A cysteine sits in one helix of the binding site, among leucines, phenylalanines and many charged side chains. The target is a MarR-family DNA-binding transcriptional regulator from Frankiaceae, and the binder is a nanobody.

Target: MIHSAGQEAWLAIQVLIMAGEGQRQLHRVCQEVDLPPGALKVLLVLCGGPRPMRELVGFFQLDPSYITSMVDALERRGVARREPHPTDRRAKTVAITEDGRKVVERARELMTVPPQSFDVLSAAEQQQLLALLLRVLDAEMDIPDVMRPRPTA

Starting nanobody: QVKLEESGGGLVQAGGSLRLSCAASERSLINDFIAWFRQAPGAEREFVAVILVIVGIAYYADSVKGRFTISRDNAKVTVYLQMNNLKREDTAVYFCAVLLFFFNVKNPIGYAYWGQGTQVTVSS

Here is the predicted structure of the unmutated complex.
């Protein structure tokens, strides 16, 4: 089998995203905002608008009791609350609070911080890496649906 | 509060063009994926296009590919949707939104900071 520098670079990128810094960054963000990763994911979805519990269960495809426990965690922290459904009195919606929006913005700020492993590169090397990545991205005609790795639960 | 504001909608004849704008009131969009969605009466929101603002890389729904172009200004403050060769099926309210840090770019549930939308109506 022939190995090219391009094939090896692509494998290294996949390792950084899937096995390394992507997972550590999510866990550090969750530690900073003091939420379990599952609860933070639910909060991010709620930032787009109130959701019935059935919709959250359907989106995450997890056990309803697990989703319930994540919502309970968000309520205990005052970052989300259950509200009566506007048209179905037997249903509840979950809505983000103002404090929850502040948590989401803090989490997004933390996600832009590059991982500490970038510190092995000089400023000049980081600029070269950026230039190379921008050339590859400029050649790309579409953004893949799975461009960013999914956080772990 | 971060809010997006859409503008540039209106009434246009089939085959005509419009340019929509999307701006944030309280933050830079430079580090974000910004998308346009549209919603016709009685329908669900439909993905139109998305851009990673810092580099300008874009992806389009098949129904608009070749006719619509998403772009941003040089200061990366405003995102645009240039719509050419408009058809009656393009009639909808157009919304812009920010992709959260985990996503499927075509699924509206992954987006936040939705504006109120701007109406596009294509006649005849």

All structures and binding outcomes here are computer predictions, not measurements. Numbering is sequential along each chain, rather than by an antibody scheme. Every substitution is made in the parent, the best nanobody so far.

## Design 1

Problem: Is it true that I57V, L100T and Y113P together leave binding unaffected?

Solution: No, predicted binding drops. In the parent, Ile57 rests on target Leu137, while Tyr113 meets target Cys47 and hydrogen-bonds to Glu105. Proline cannot supply that bond, but without a reliable pose no single substitution can be blamed.

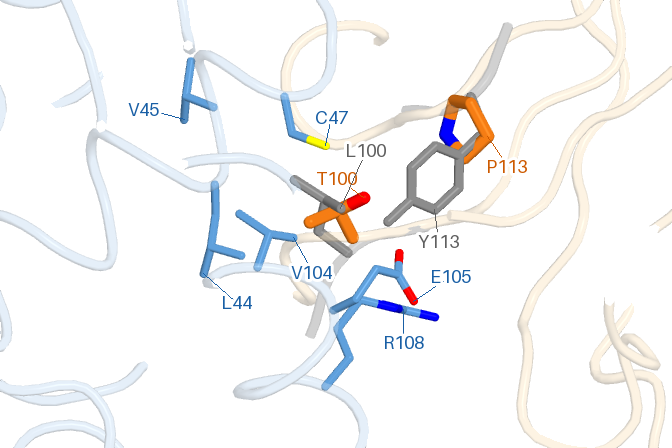
L100T and Y113P laid onto the parent's pose near Cys47, Glu105 and Arg108, with old side chains gray, new ones orange and target residues blue. Here and below, any dashes link polar atoms that lie close in one sampled model; the text goes by what most predictions agree on, which may be fewer bonds.

## Design 2

Problem: L29V impairs recognition of the target. True?

Solution: Not true; predicted recognition improves, making this the parent. In CDR1, Leu29 has no consistent contact, whereas valine grazes target Arg108. The pose shifts and binder Arg27 no longer lies near Arg108, which may relieve repulsion.

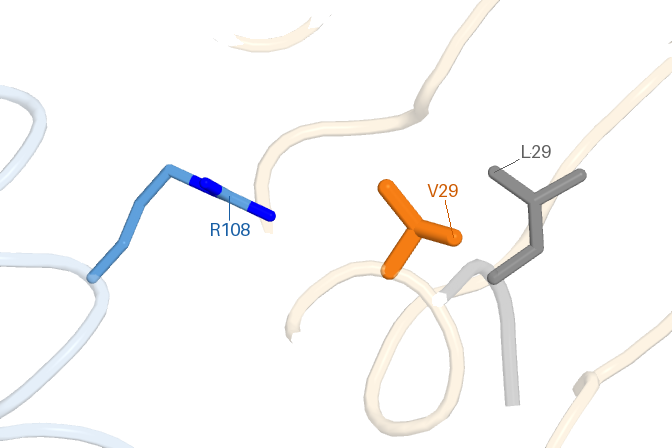
L29V beside target Arg108.

## Design 3

Problem: Before I order V29L, I57L and F102W together, do they hurt binding?

Solution: Yes, predicted binding suffers badly. This undoes the previous substitution, alters CDR2's contact with target Leu134, Leu137 and Asp138, and enlarges a CDR3 residue lacking a stable partner. No trustworthy pose emerges to separate their effects.

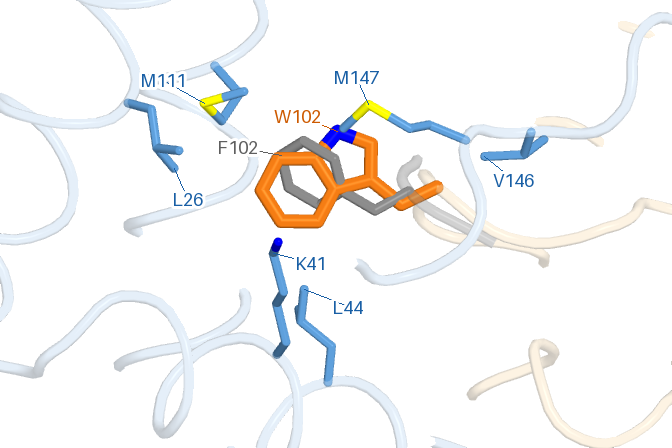
F102W near target Lys41, Leu44 and Met111.

## Design 4

Problem: Is I109Q worth pursuing?

Solution: No, it is predicted to bind far worse. CDR3's Ile109 lies against target Val45, Arg51, Glu55 and Phe59. The variant cannot be placed confidently, but a polar amide probably suits this largely carbon surface poorly.

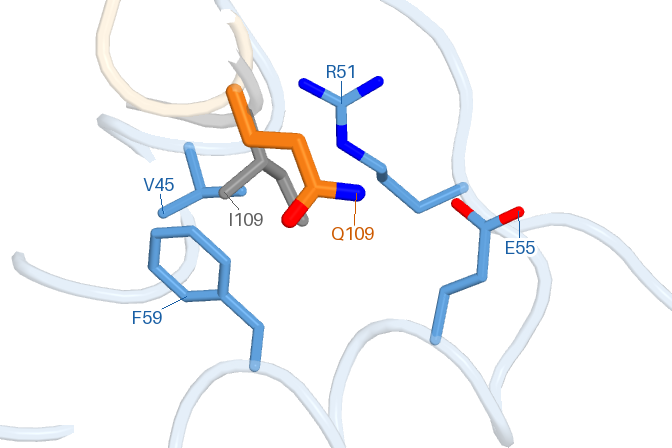
I109Q among target Val45, Arg51, Glu55 and Phe59.

## Design 5

Problem: Would you keep or drop I57R with L100M?

Solution: Keep it as the new parent; predicted binding improves. Arg57 retains contact with target Leu134 and forms a salt bridge to Asp138, which isoleucine only rests against. Flexible Met100 adds target Leu44 to leucine's contacts with Cys47 and Arg108. Binder Tyr59 also gains a hydrogen bond to Asp138. Either substitution could contribute.

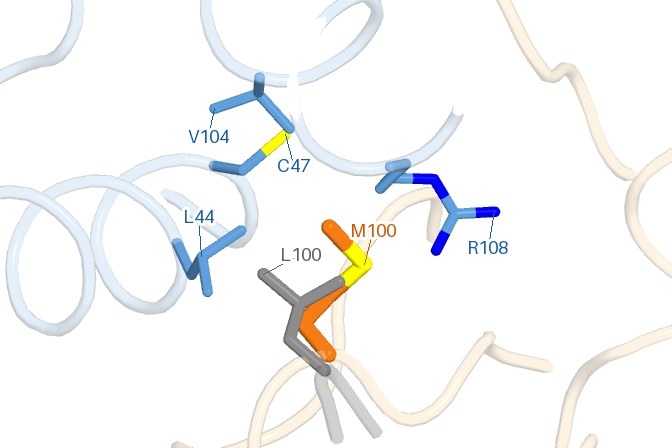
L100M near target Leu44, Cys47 and Arg108.

## Design 6

Problem: Any binding penalty from M100L, P108S and A112G together?

Solution: None predicted, and no bonus, so the parent stays. Leu100 keeps only target Cys47, Ser108 loses proline's faint contact with target Arg51, and Gly112 merely brushes Cys47 and Gly48. New hydrogen bonds from binder Ser28 and Lys106 may compensate.

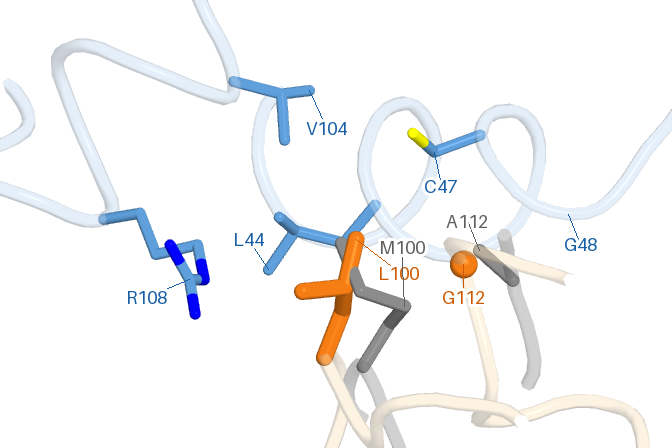
M100L and A112G near target Leu44, Cys47 and Gly48.

## Design 7

Problem: Is it true that F101P leaves binding unaffected?

Solution: No, computed binding falls. CDR3's Phe101 lies against target Lys41, Phe59 and Phe60; proline meets Leu44 and Met111 instead. Neighbouring contacts rearrange too, suggesting a cost from losing the aromatic ring, constraining the loop, or both.

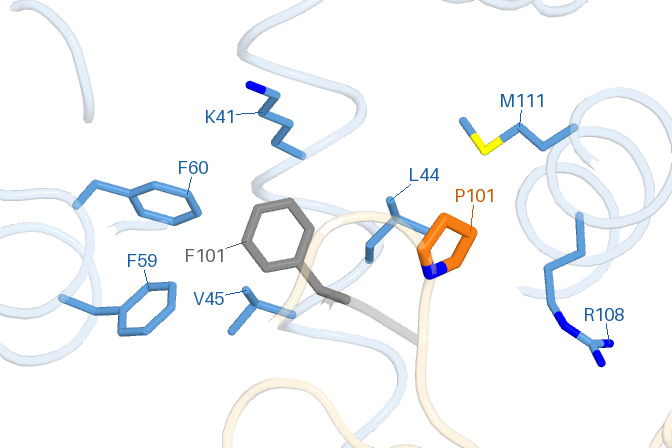
F101P near target Lys41, Leu44, Phe59, Phe60 and Met111.

## Design 8

Problem: Combining F33W, K106R and I109L impairs recognition. True?

Solution: Not true; modelled recognition improves, and all three enter the parent. CDR1 position 33 trades target Met141 for Leu137. Where lysine only skims target Asp145, Arg106 forms a salt bridge, though it also lies against positively charged Arg148. Leu109 keeps target Arg51 and Phe59 and adds Glu55. The individual contributions are unresolved.

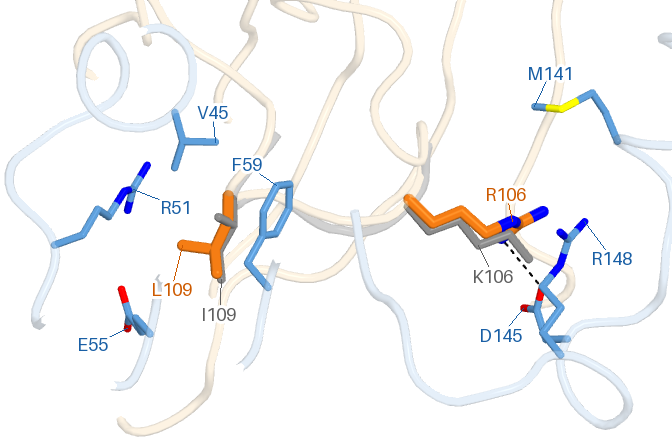
I109L and K106R near target Arg51, Glu55, Phe59, Asp145 and Arg148.

## Design 9

Problem: Before I order R57L, R106K and L109I together, do they hurt binding?

Solution: Yes, the predicted loss is large. The salt bridges to target Asp138 and Asp145 both vanish, as does binder Tyr59's hydrogen bond. Leu57 adds packing and Ile109 gains a backbone hydrogen bond to target Arg51, but these apparently cannot compensate.

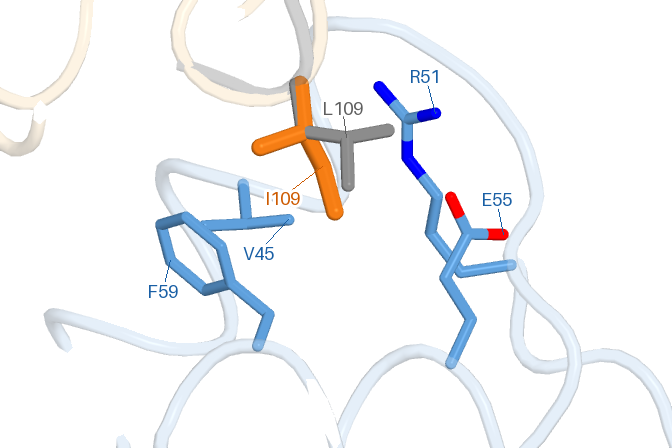
L109I among target Val45, Arg51, Glu55 and Phe59.

## Design 10

Problem: Is D32W with G110F worth pursuing?

Solution: No, expected binding is far worse. Tryptophan still touches target Arg108 but forfeits Asp32's salt bridge. Phe110 presses on target Phe59, which glycine only grazes, while three other CDR3 contacts disappear. Lost charge pairing and a disturbed loop are both plausible causes.

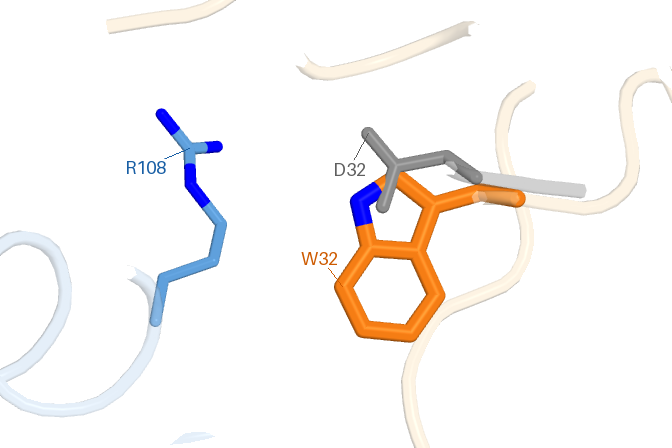
D32W beside target Arg108.

## Design 11

Problem: Would you keep or drop Y113M?

Solution: Drop it; predicted binding suffers. At the end of CDR3, tyrosine lies against target Cys47 and Arg108 and hydrogen-bonds to Glu105. Methionine only brushes Arg108, suggesting that the ring and its hydroxyl suit this spot.

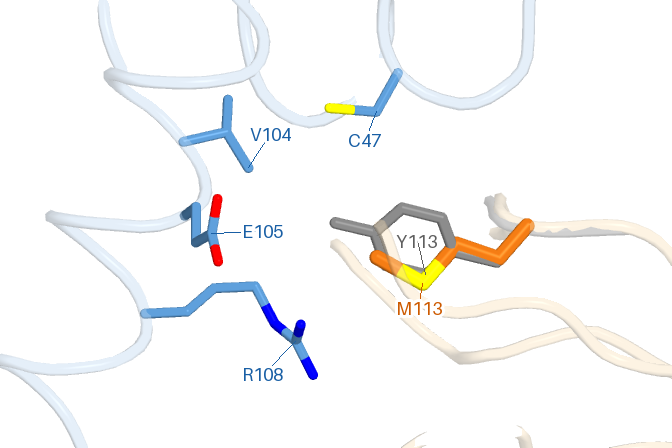
Y113M near target Cys47, Glu105 and Arg108.

## Design 12

Problem: Any binding penalty from R57H, F103W and L109Y together?

Solution: Yes, a large predicted penalty. His57 replaces the salt bridge to target Asp138 with a hydrogen bond. Phe103 nestles against target Lys41, Val45, Phe59 and Phe60, whereas bulkier tryptophan only skims Phe59. Tyr109 adds a hydrogen bond to target Glu55, seemingly too little to offset these losses.

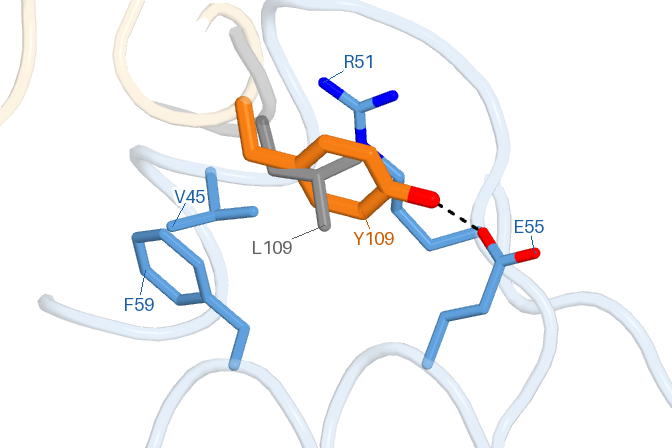
L109Y near target Arg51, Glu55 and Phe59.

## Design 13

Problem: Is it true that D32L leaves binding unaffected?

Solution: No, modelled binding drops. Leucine is close to aspartate in size but uncharged, and it hardly reaches target Arg108. With no accompanying substitution, this is the clearest sign that the salt bridge matters.

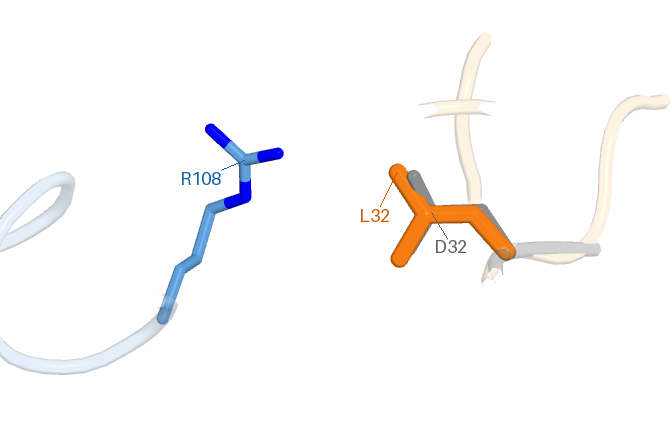
D32L beside target Arg108.

## Design 14

Problem: R57K with Y113H impairs recognition. True?

Solution: True, predicted recognition is greatly impaired. Lys57 preserves the Leu134 contact and Asp138 salt bridge on the target. His113 loses the hydrogen bond to target Glu105 and only grazes Cys47, and binder Phe103 loses contacts too. Histidine is the likelier cause, although lysine is not tested alone.

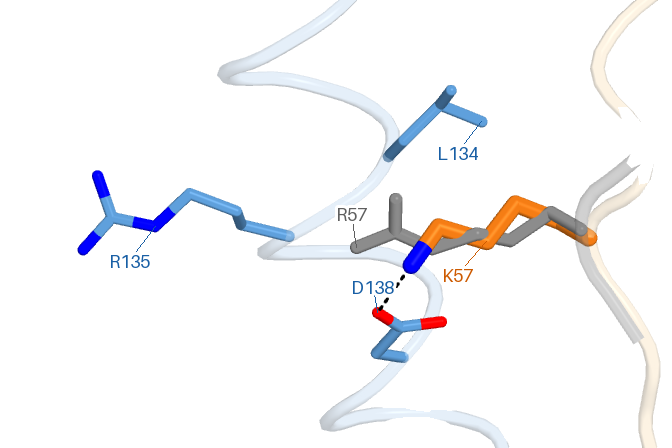
R57K near target Leu134, Arg135 and Asp138.

## Design 15

Problem: Before I order D32E with Y111H, does the pair hurt binding?

Solution: Yes, computed binding suffers heavily. Glu32 keeps the salt bridge to target Arg108. Where Tyr111 has only faint contacts, histidine meets target Phe59 and forms a backbone hydrogen bond to Arg51. The nanobody adopts a different pose, and these contacts do not explain the loss.

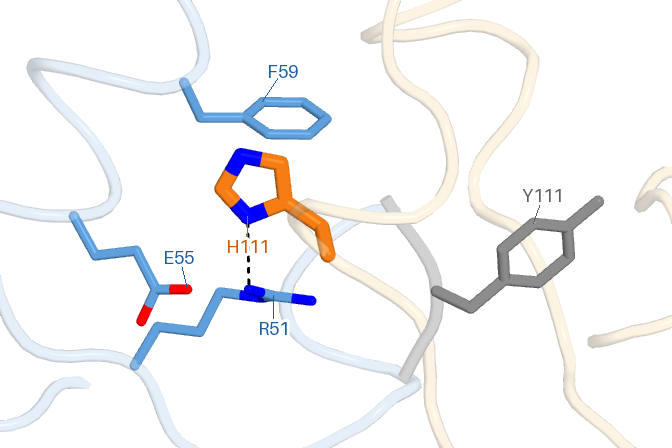
Y111H near target Arg51, Glu55 and Phe59, with the parent laid onto the new pose.

## What the target wants

The best nanobody is design 8, carrying L29V, F33W, I57R, L100M, K106R and I109L. It has a confidently modelled interface and is predicted to bind far better than the start.

Final nanobody: QVKLEESGGGLVQAGGSLRLSCAASERSVINDWIAWFRQAPGAEREFVAVILVIVGRAYYADSVKGRFTISRDNAKVTVYLQMNNLKREDTAVYFCAVLMFFFNVRNPLGYAYWGQGTQVTVSS

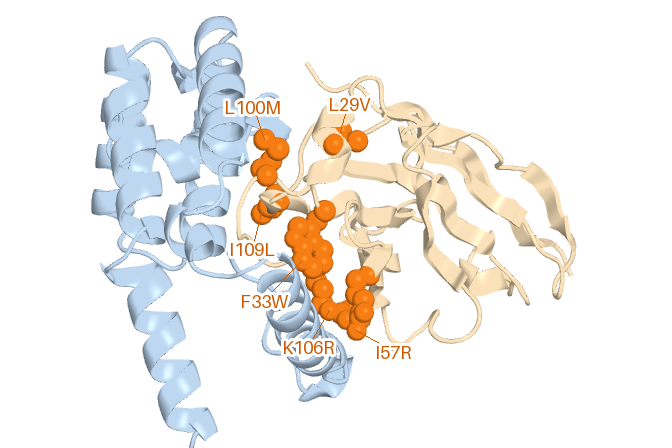
The whole final complex, with the target pale blue, the nanobody pale orange and side chains that differ from the start as orange spheres.

The predictions favor a nonpolar CDR3 surface supported by complementary charges. Binder Met100, Phe101, Phe103 and Leu109 together cover target Leu44, Val45, Cys47, Phe59 and Phe60, while Trp33 meets target Leu137. Tyrosine is preferred at binder position 113, reaching target Glu105, and aspartate at 32, facing target Arg108. Arginines at binder positions 57 and 106 pair with target Asp138 and Asp145, though their support comes only from combined substitutions.

The predictions argue against removing the charge at binder position 32, replacing Tyr113, or placing proline at 101 or glutamine at 109. They also discourage trading these salt bridges for extra packing.